Engineer: The target is a SpoVG family protein from Devosia: MRVIQTHLMAPSGHRTGHTCLGFFDLELSSNVRLYKIALLRMRDGRFRSVAPYAGKNLAATFSPALAERITALALDAFGEHAHAA

The starting design is a 92-residue minibinder: GLERLVGSDTDYFYVRVPKENADNFDAIAREIAEVLLEVFAEEEPDAVDEITVNRLSDARSASGDWVEFRLRVDYEYYSEEARRLLRRLRRR

Where do they meet?

Analyst: All structures and outcomes here are computed predictions, with nothing measured. The binder's first strand pairs with the target backbone at T61 and R33. Its first helix covers the target's hydrophobic L28, V32 and L66, reaching the S29 to N31 turn on one side and the helix bearing A65, E68 and R69 on the other. Each variant is compared with the parent, the best design so far.

Engineer: What does E31I+E43Q do to the binder?

Analyst: It is predicted to be deleterious. Binder E31, in the first helix, hydrogen-bonds to target S29 and N31 and the backbone of S30 and N31, which isoleucine cannot do. E43Q removes a negative charge near target E68, so E31I seems the likelier cause, but the variant has no reliable pose to inspect.

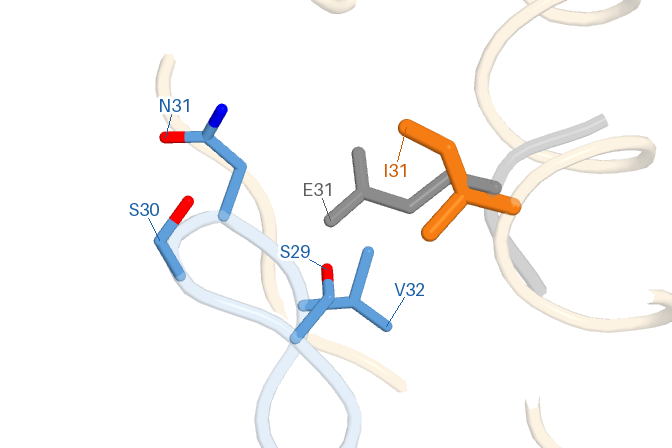
Binder E31I beside target S29, S30, N31 and V32, with the old side chain gray, the new one orange and target residues blue. Only one of the repeated predictions is pictured each time, with dashes for its possible hydrogen bonds; the text follows the consensus of the predictions, so the two can differ.

Engineer: And D11P+F40Y?

Analyst: The predicted effect is strongly negative. Binder D11, in the first strand, hydrogen-bonds to target T61 and S63. Proline removes that carboxylate and may distort the strand, while tyrosine adds a hydroxyl where binder F40 meets target A65. The complex is too uncertain to apportion the loss.

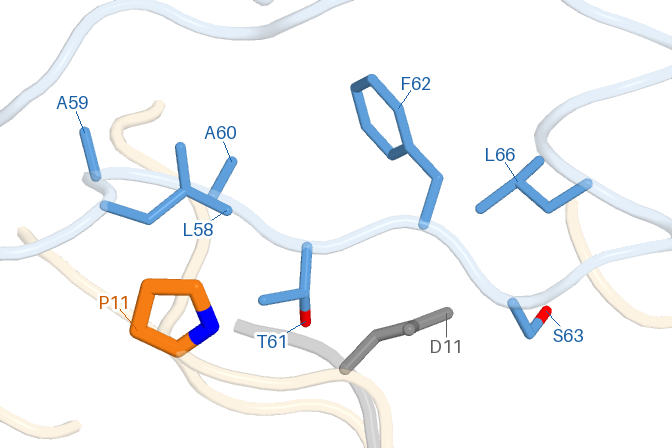
Binder D11P, laid onto the parent's pose, near target T61, F62 and S63.

Engineer: How about F13W+L36F?

Analyst: That ranks lower. Binder F13 rests against target L34, F62 and L66, and binder L36 also meets L66. Two larger side chains may crowd this shared hydrophobic patch, though no dependable pose shows it.

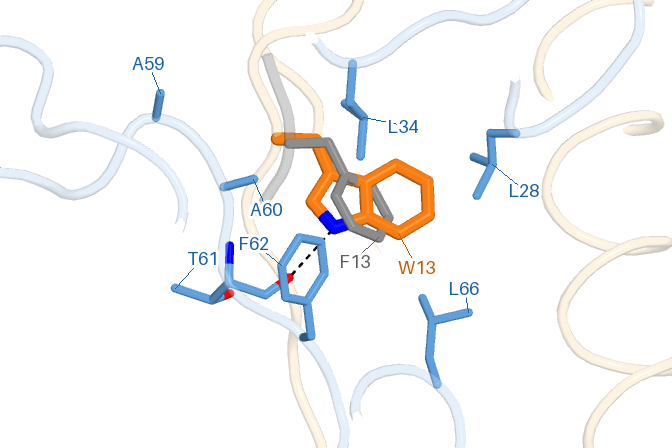
Binder F13W among target L34, F62 and L66.

Engineer: What happens with P18A+F40H+E43F?

Analyst: It is predicted to be beneficial and becomes the parent. Binder H40 keeps the contact with target A65 and adds a hydrogen bond to target S63, while binder D11 loses one to that serine. Binder F43 lies against target A65 and E68, plausibly trading charge repulsion for packing. Binder A18 only grazes target N31, where proline sat closely, and binder V17 leaves target V32. The helix replacements offer the clearest explanation, but none is isolated.

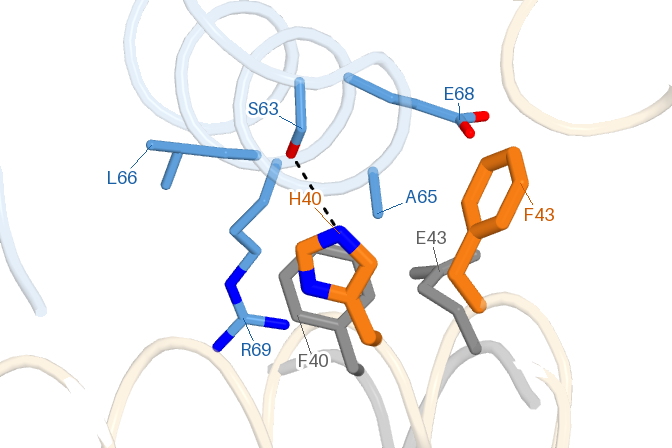
Binder E43F and F40H beside target S63, A65, E68 and R69.

Engineer: What about E31H+L86E+R92D?

Analyst: This ranks far lower, with no trustworthy placement. Histidine probably cannot reproduce binder E31's hydrogen bonds to the target turn. Binder L86 and R92, near the C-terminus, only brush target P64 and E68, but their replacements add negative charge near that acidic E68 and may contribute.

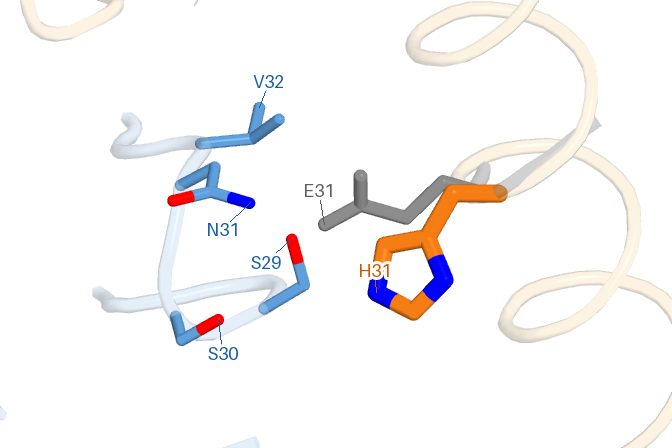
Binder E31H beside target S29, S30 and N31.

Engineer: And E31N+E42R?

Analyst: It is predicted to weaken binding sharply. Asparagine is polar but shorter than glutamate and uncharged, so it may not reach the target turn. Binder E42 forms a salt bridge with target R69, and arginine would put like charges together. Both explanations are inferences, since the pose is uncertain.

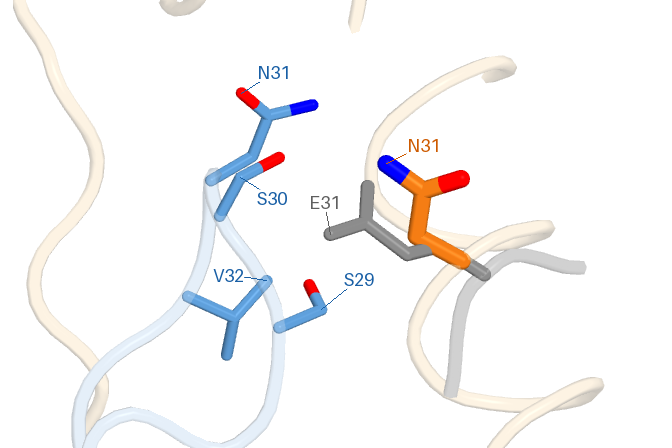
Binder E31N beside target S29, S30 and N31.

Engineer: How does F13T+R16A+W66D fare?

Analyst: Its predicted effect is negative. Binder D66, in the fourth strand, replaces tryptophan's packing against target R33 with a salt bridge and hydrogen-bonds to target Y35. Binder A16 keeps the backbone bond to R33, and binder V17 regains target V32. However, binder T13 loses target F62 and hardly reaches L34. The new polar contacts may not repay the lost hydrophobic packing.

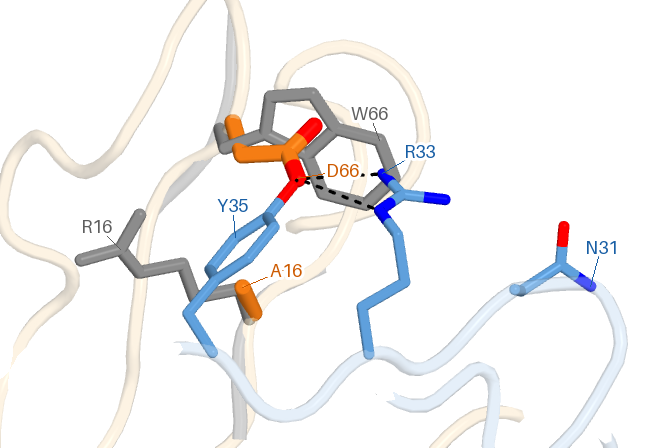
Binder R16A and W66D near target R33 and Y35.

Engineer: What does E68L+R87T do?

Analyst: It is predicted to be neutral, and the parent stays. Binder position 68, in the fourth strand, has no consistent target contact with either side chain, and binder R87 only skims target P64, which threonine no longer does. Both seem peripheral. Binder E31 also loses its packing against target N31, with no evident cost.

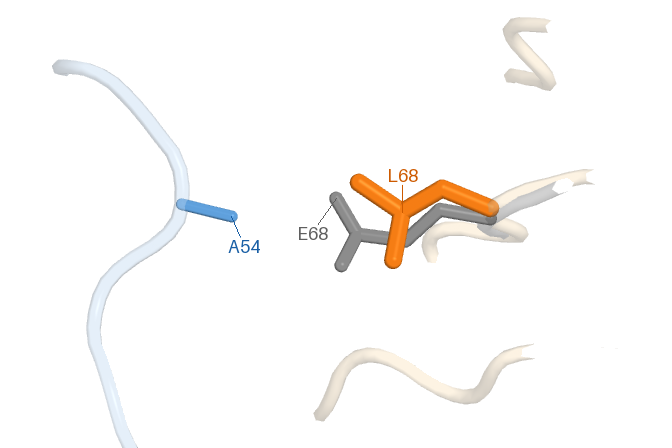
Binder E68L, shown with target A54.

Engineer: And F13M+R16Q?

Analyst: This is predicted to strengthen binding, so both replacements carry forward. Binder M13 lies against target A60, where phenylalanine met L34 and F62. Next door, binder Y14 gains packing and a backbone hydrogen bond with target A59, so flexible methionine may let the strands pair more closely. Binder Q16 keeps arginine's contacts with target R33 and Y35 without a positive charge beside R33, which could also help.

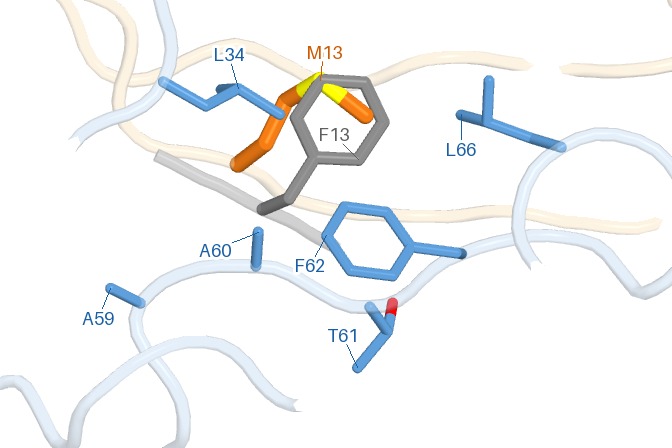
Binder F13M among target L34, A59, A60 and F62.

Engineer: What comes of Y14L+E31H?

Analyst: The variant ranks far lower. Binder L14 keeps the backbone bond and packing with target A59 but loses target A54. Binder H31 still touches target S29, yet the hydrogen bonds to S29 and the S30 backbone are gone. A new contact between binder W66 and target N31 apparently does not compensate. This suggests that position 31 needs to do more than fill space, though Y14L may share the cost.

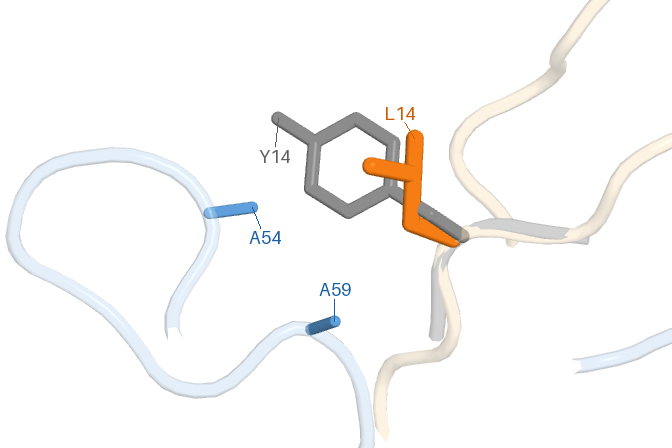
Binder Y14L beside target A54 and A59.

Engineer: How about Q16A+A18T+H40D?

Analyst: It is predicted to be deleterious. Binder A16 retains the contacts with target R33 and Y35, T18 remains marginal at target N31, and Y12 gains a backbone bond to target T61. The clearest loss is at binder D40, which gives up histidine's hydrogen bond to target S63 and scarcely reaches A65. Aspartate is plausibly too short, and it brings negative charge toward target E68.

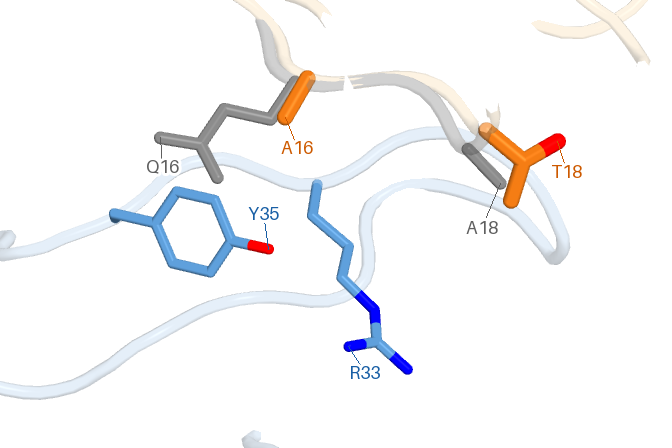
Binder Q16A and A18T, shown with target R33 and Y35.

Engineer: And Q16M+E31V?

Analyst: The predicted effect is large and negative, and the binder cannot be placed reliably. Methionine could in principle keep binder position 16's backbone bond to target R33 and its contact with Y35. Valine at binder position 31 cannot hydrogen-bond to the target turn through its side chain, making it the likelier cause.

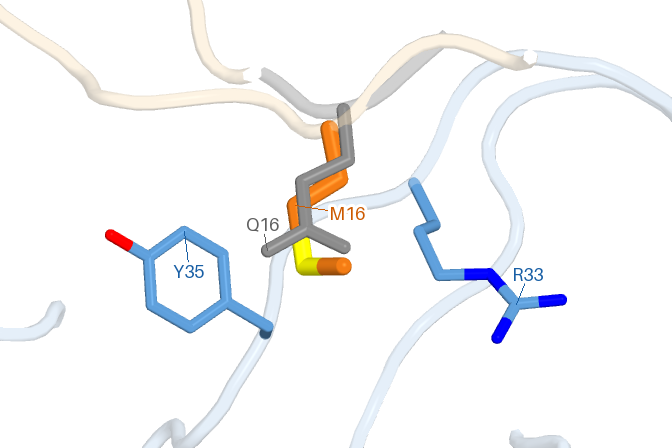
Binder Q16M beside target R33 and Y35.

Engineer: What about V15W+H40S+F43W?

Analyst: That is predicted to weaken binding greatly. Binder V15 fits against target V32 and L34, where tryptophan may be too bulky. Serine shortens binder H40's reach toward target S63 and A65, and F43W enlarges the ring against target A65 and E68. Without a credible pose, these effects cannot be separated.

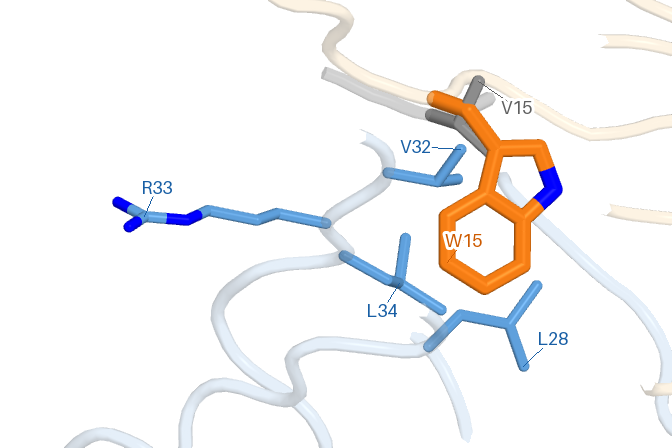
Binder V15W among target L28, V32, R33 and L34.

Engineer: How does E31L+L36A+F43L compare?

Analyst: It ranks much lower, and its docking is uncertain. All three replacements lie in the binder's first helix. Leucine removes the carboxylate facing target S29, alanine shrinks the side chain meeting target L66, and F43L removes the ring over target A65 and E68. The helix may lose its hold along its length.

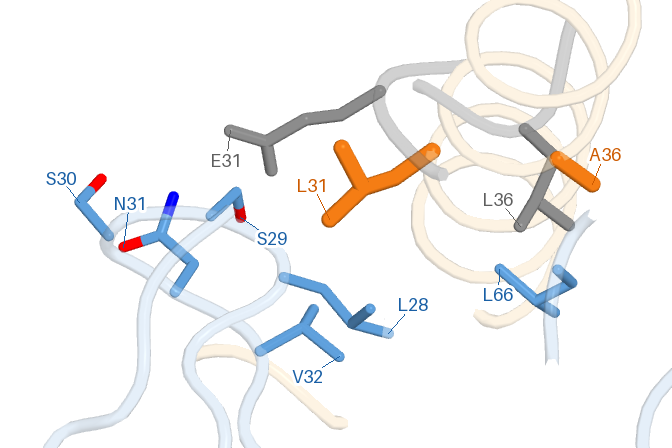
Binder E31L and L36A near target S29, S30, N31 and L66.

Engineer: And W66F+Y75Q?

Analyst: This is predicted to be strongly deleterious. In the parent's fourth strand, W66 lies against target R33 and Y75 against target S63. Phenylalanine offers arginine a smaller aromatic face, and polar glutamine might disturb the binder's own packing. No reliable pose emerges, and the parent's contacts alone do not explain so large a loss.

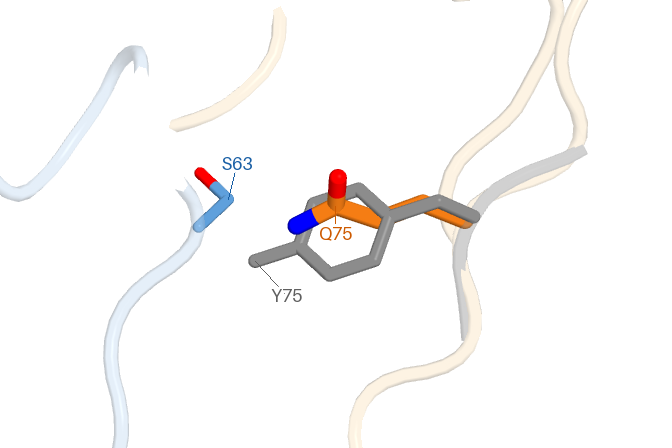
Binder Y75Q, laid onto the parent's pose, beside target S63.

Engineer: What does Q16F+Y75I do?

Analyst: The predicted effect is positive, and it becomes the parent. Binder F16 keeps the backbone bond to target R33 and sets an aromatic ring against target Y35. Binder I75 has only slight contact with target S63, but binder L5 now meets target P64, M13 reaches target F62, and D11 hydrogen-bonds to the F62 backbone. Isoleucine, being hydrophobic and suited to strands, may let this region settle closer, though neither replacement is tested alone.

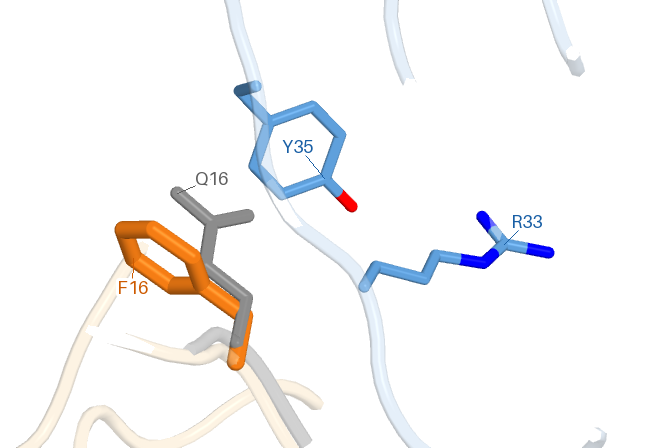
Binder Q16F beside target R33 and Y35.

Engineer: Which design is best overall?

Analyst: That last variant, which carries F13M+R16F+P18A+F40H+E43F+Y75I relative to the start. It ranks far higher than the starting design, and its interface is predicted with confidence.

Its sequence is: GLERLVGSDTDYMYVFVAKENADNFDAIAREIAEVLLEVHAEFEPDAVDEITVNRLSDARSASGDWVEFRLRVDIEYYSEEARRLLRRLRRR

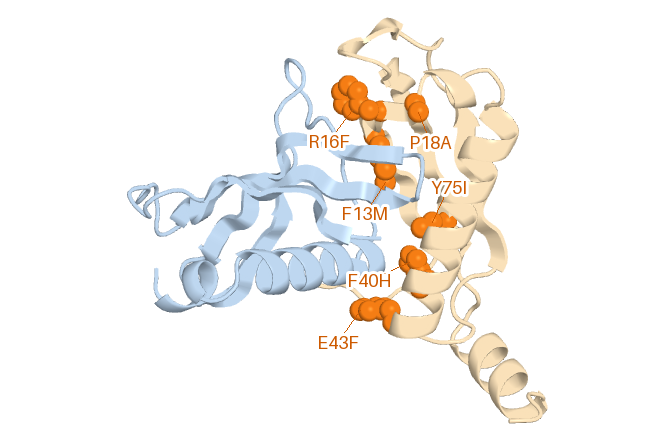
The final complex, with the target pale blue, the binder pale orange and side chains that differ from the start as orange spheres.

Engineer: So what does this target want from a binder?

Analyst: The predictions favor a strand whose positions 12, 14 and 16 pair with the backbone of target T61, A59 and R33. Along it, they favor binder D11 for hydrogen bonds around target T61 to S63, flexible M13 against target A60 and F62, compact V15 against target V32 and L34, and aromatic Y14 and F16 against target A54 and Y35, respectively. Binder W66 covers target R33.

On the helix, they favor binder E31 at the target's S29 to N31 turn, since every variant replacing it ranks lower. Aliphatic binder residues 32, 35, 36 and 39 cover the patch around target L28 and L66. Binder H40 bonds to target S63, E42 pairs with target R69, and F43 lies over target A65 and E68.

The predictions argue against proline in the pairing strand, tryptophan at binder positions 13 and 15, short side chains at 40, and like charges facing target E68 or R69. Every variant combines replacements, so these preferences for single positions remain inferences.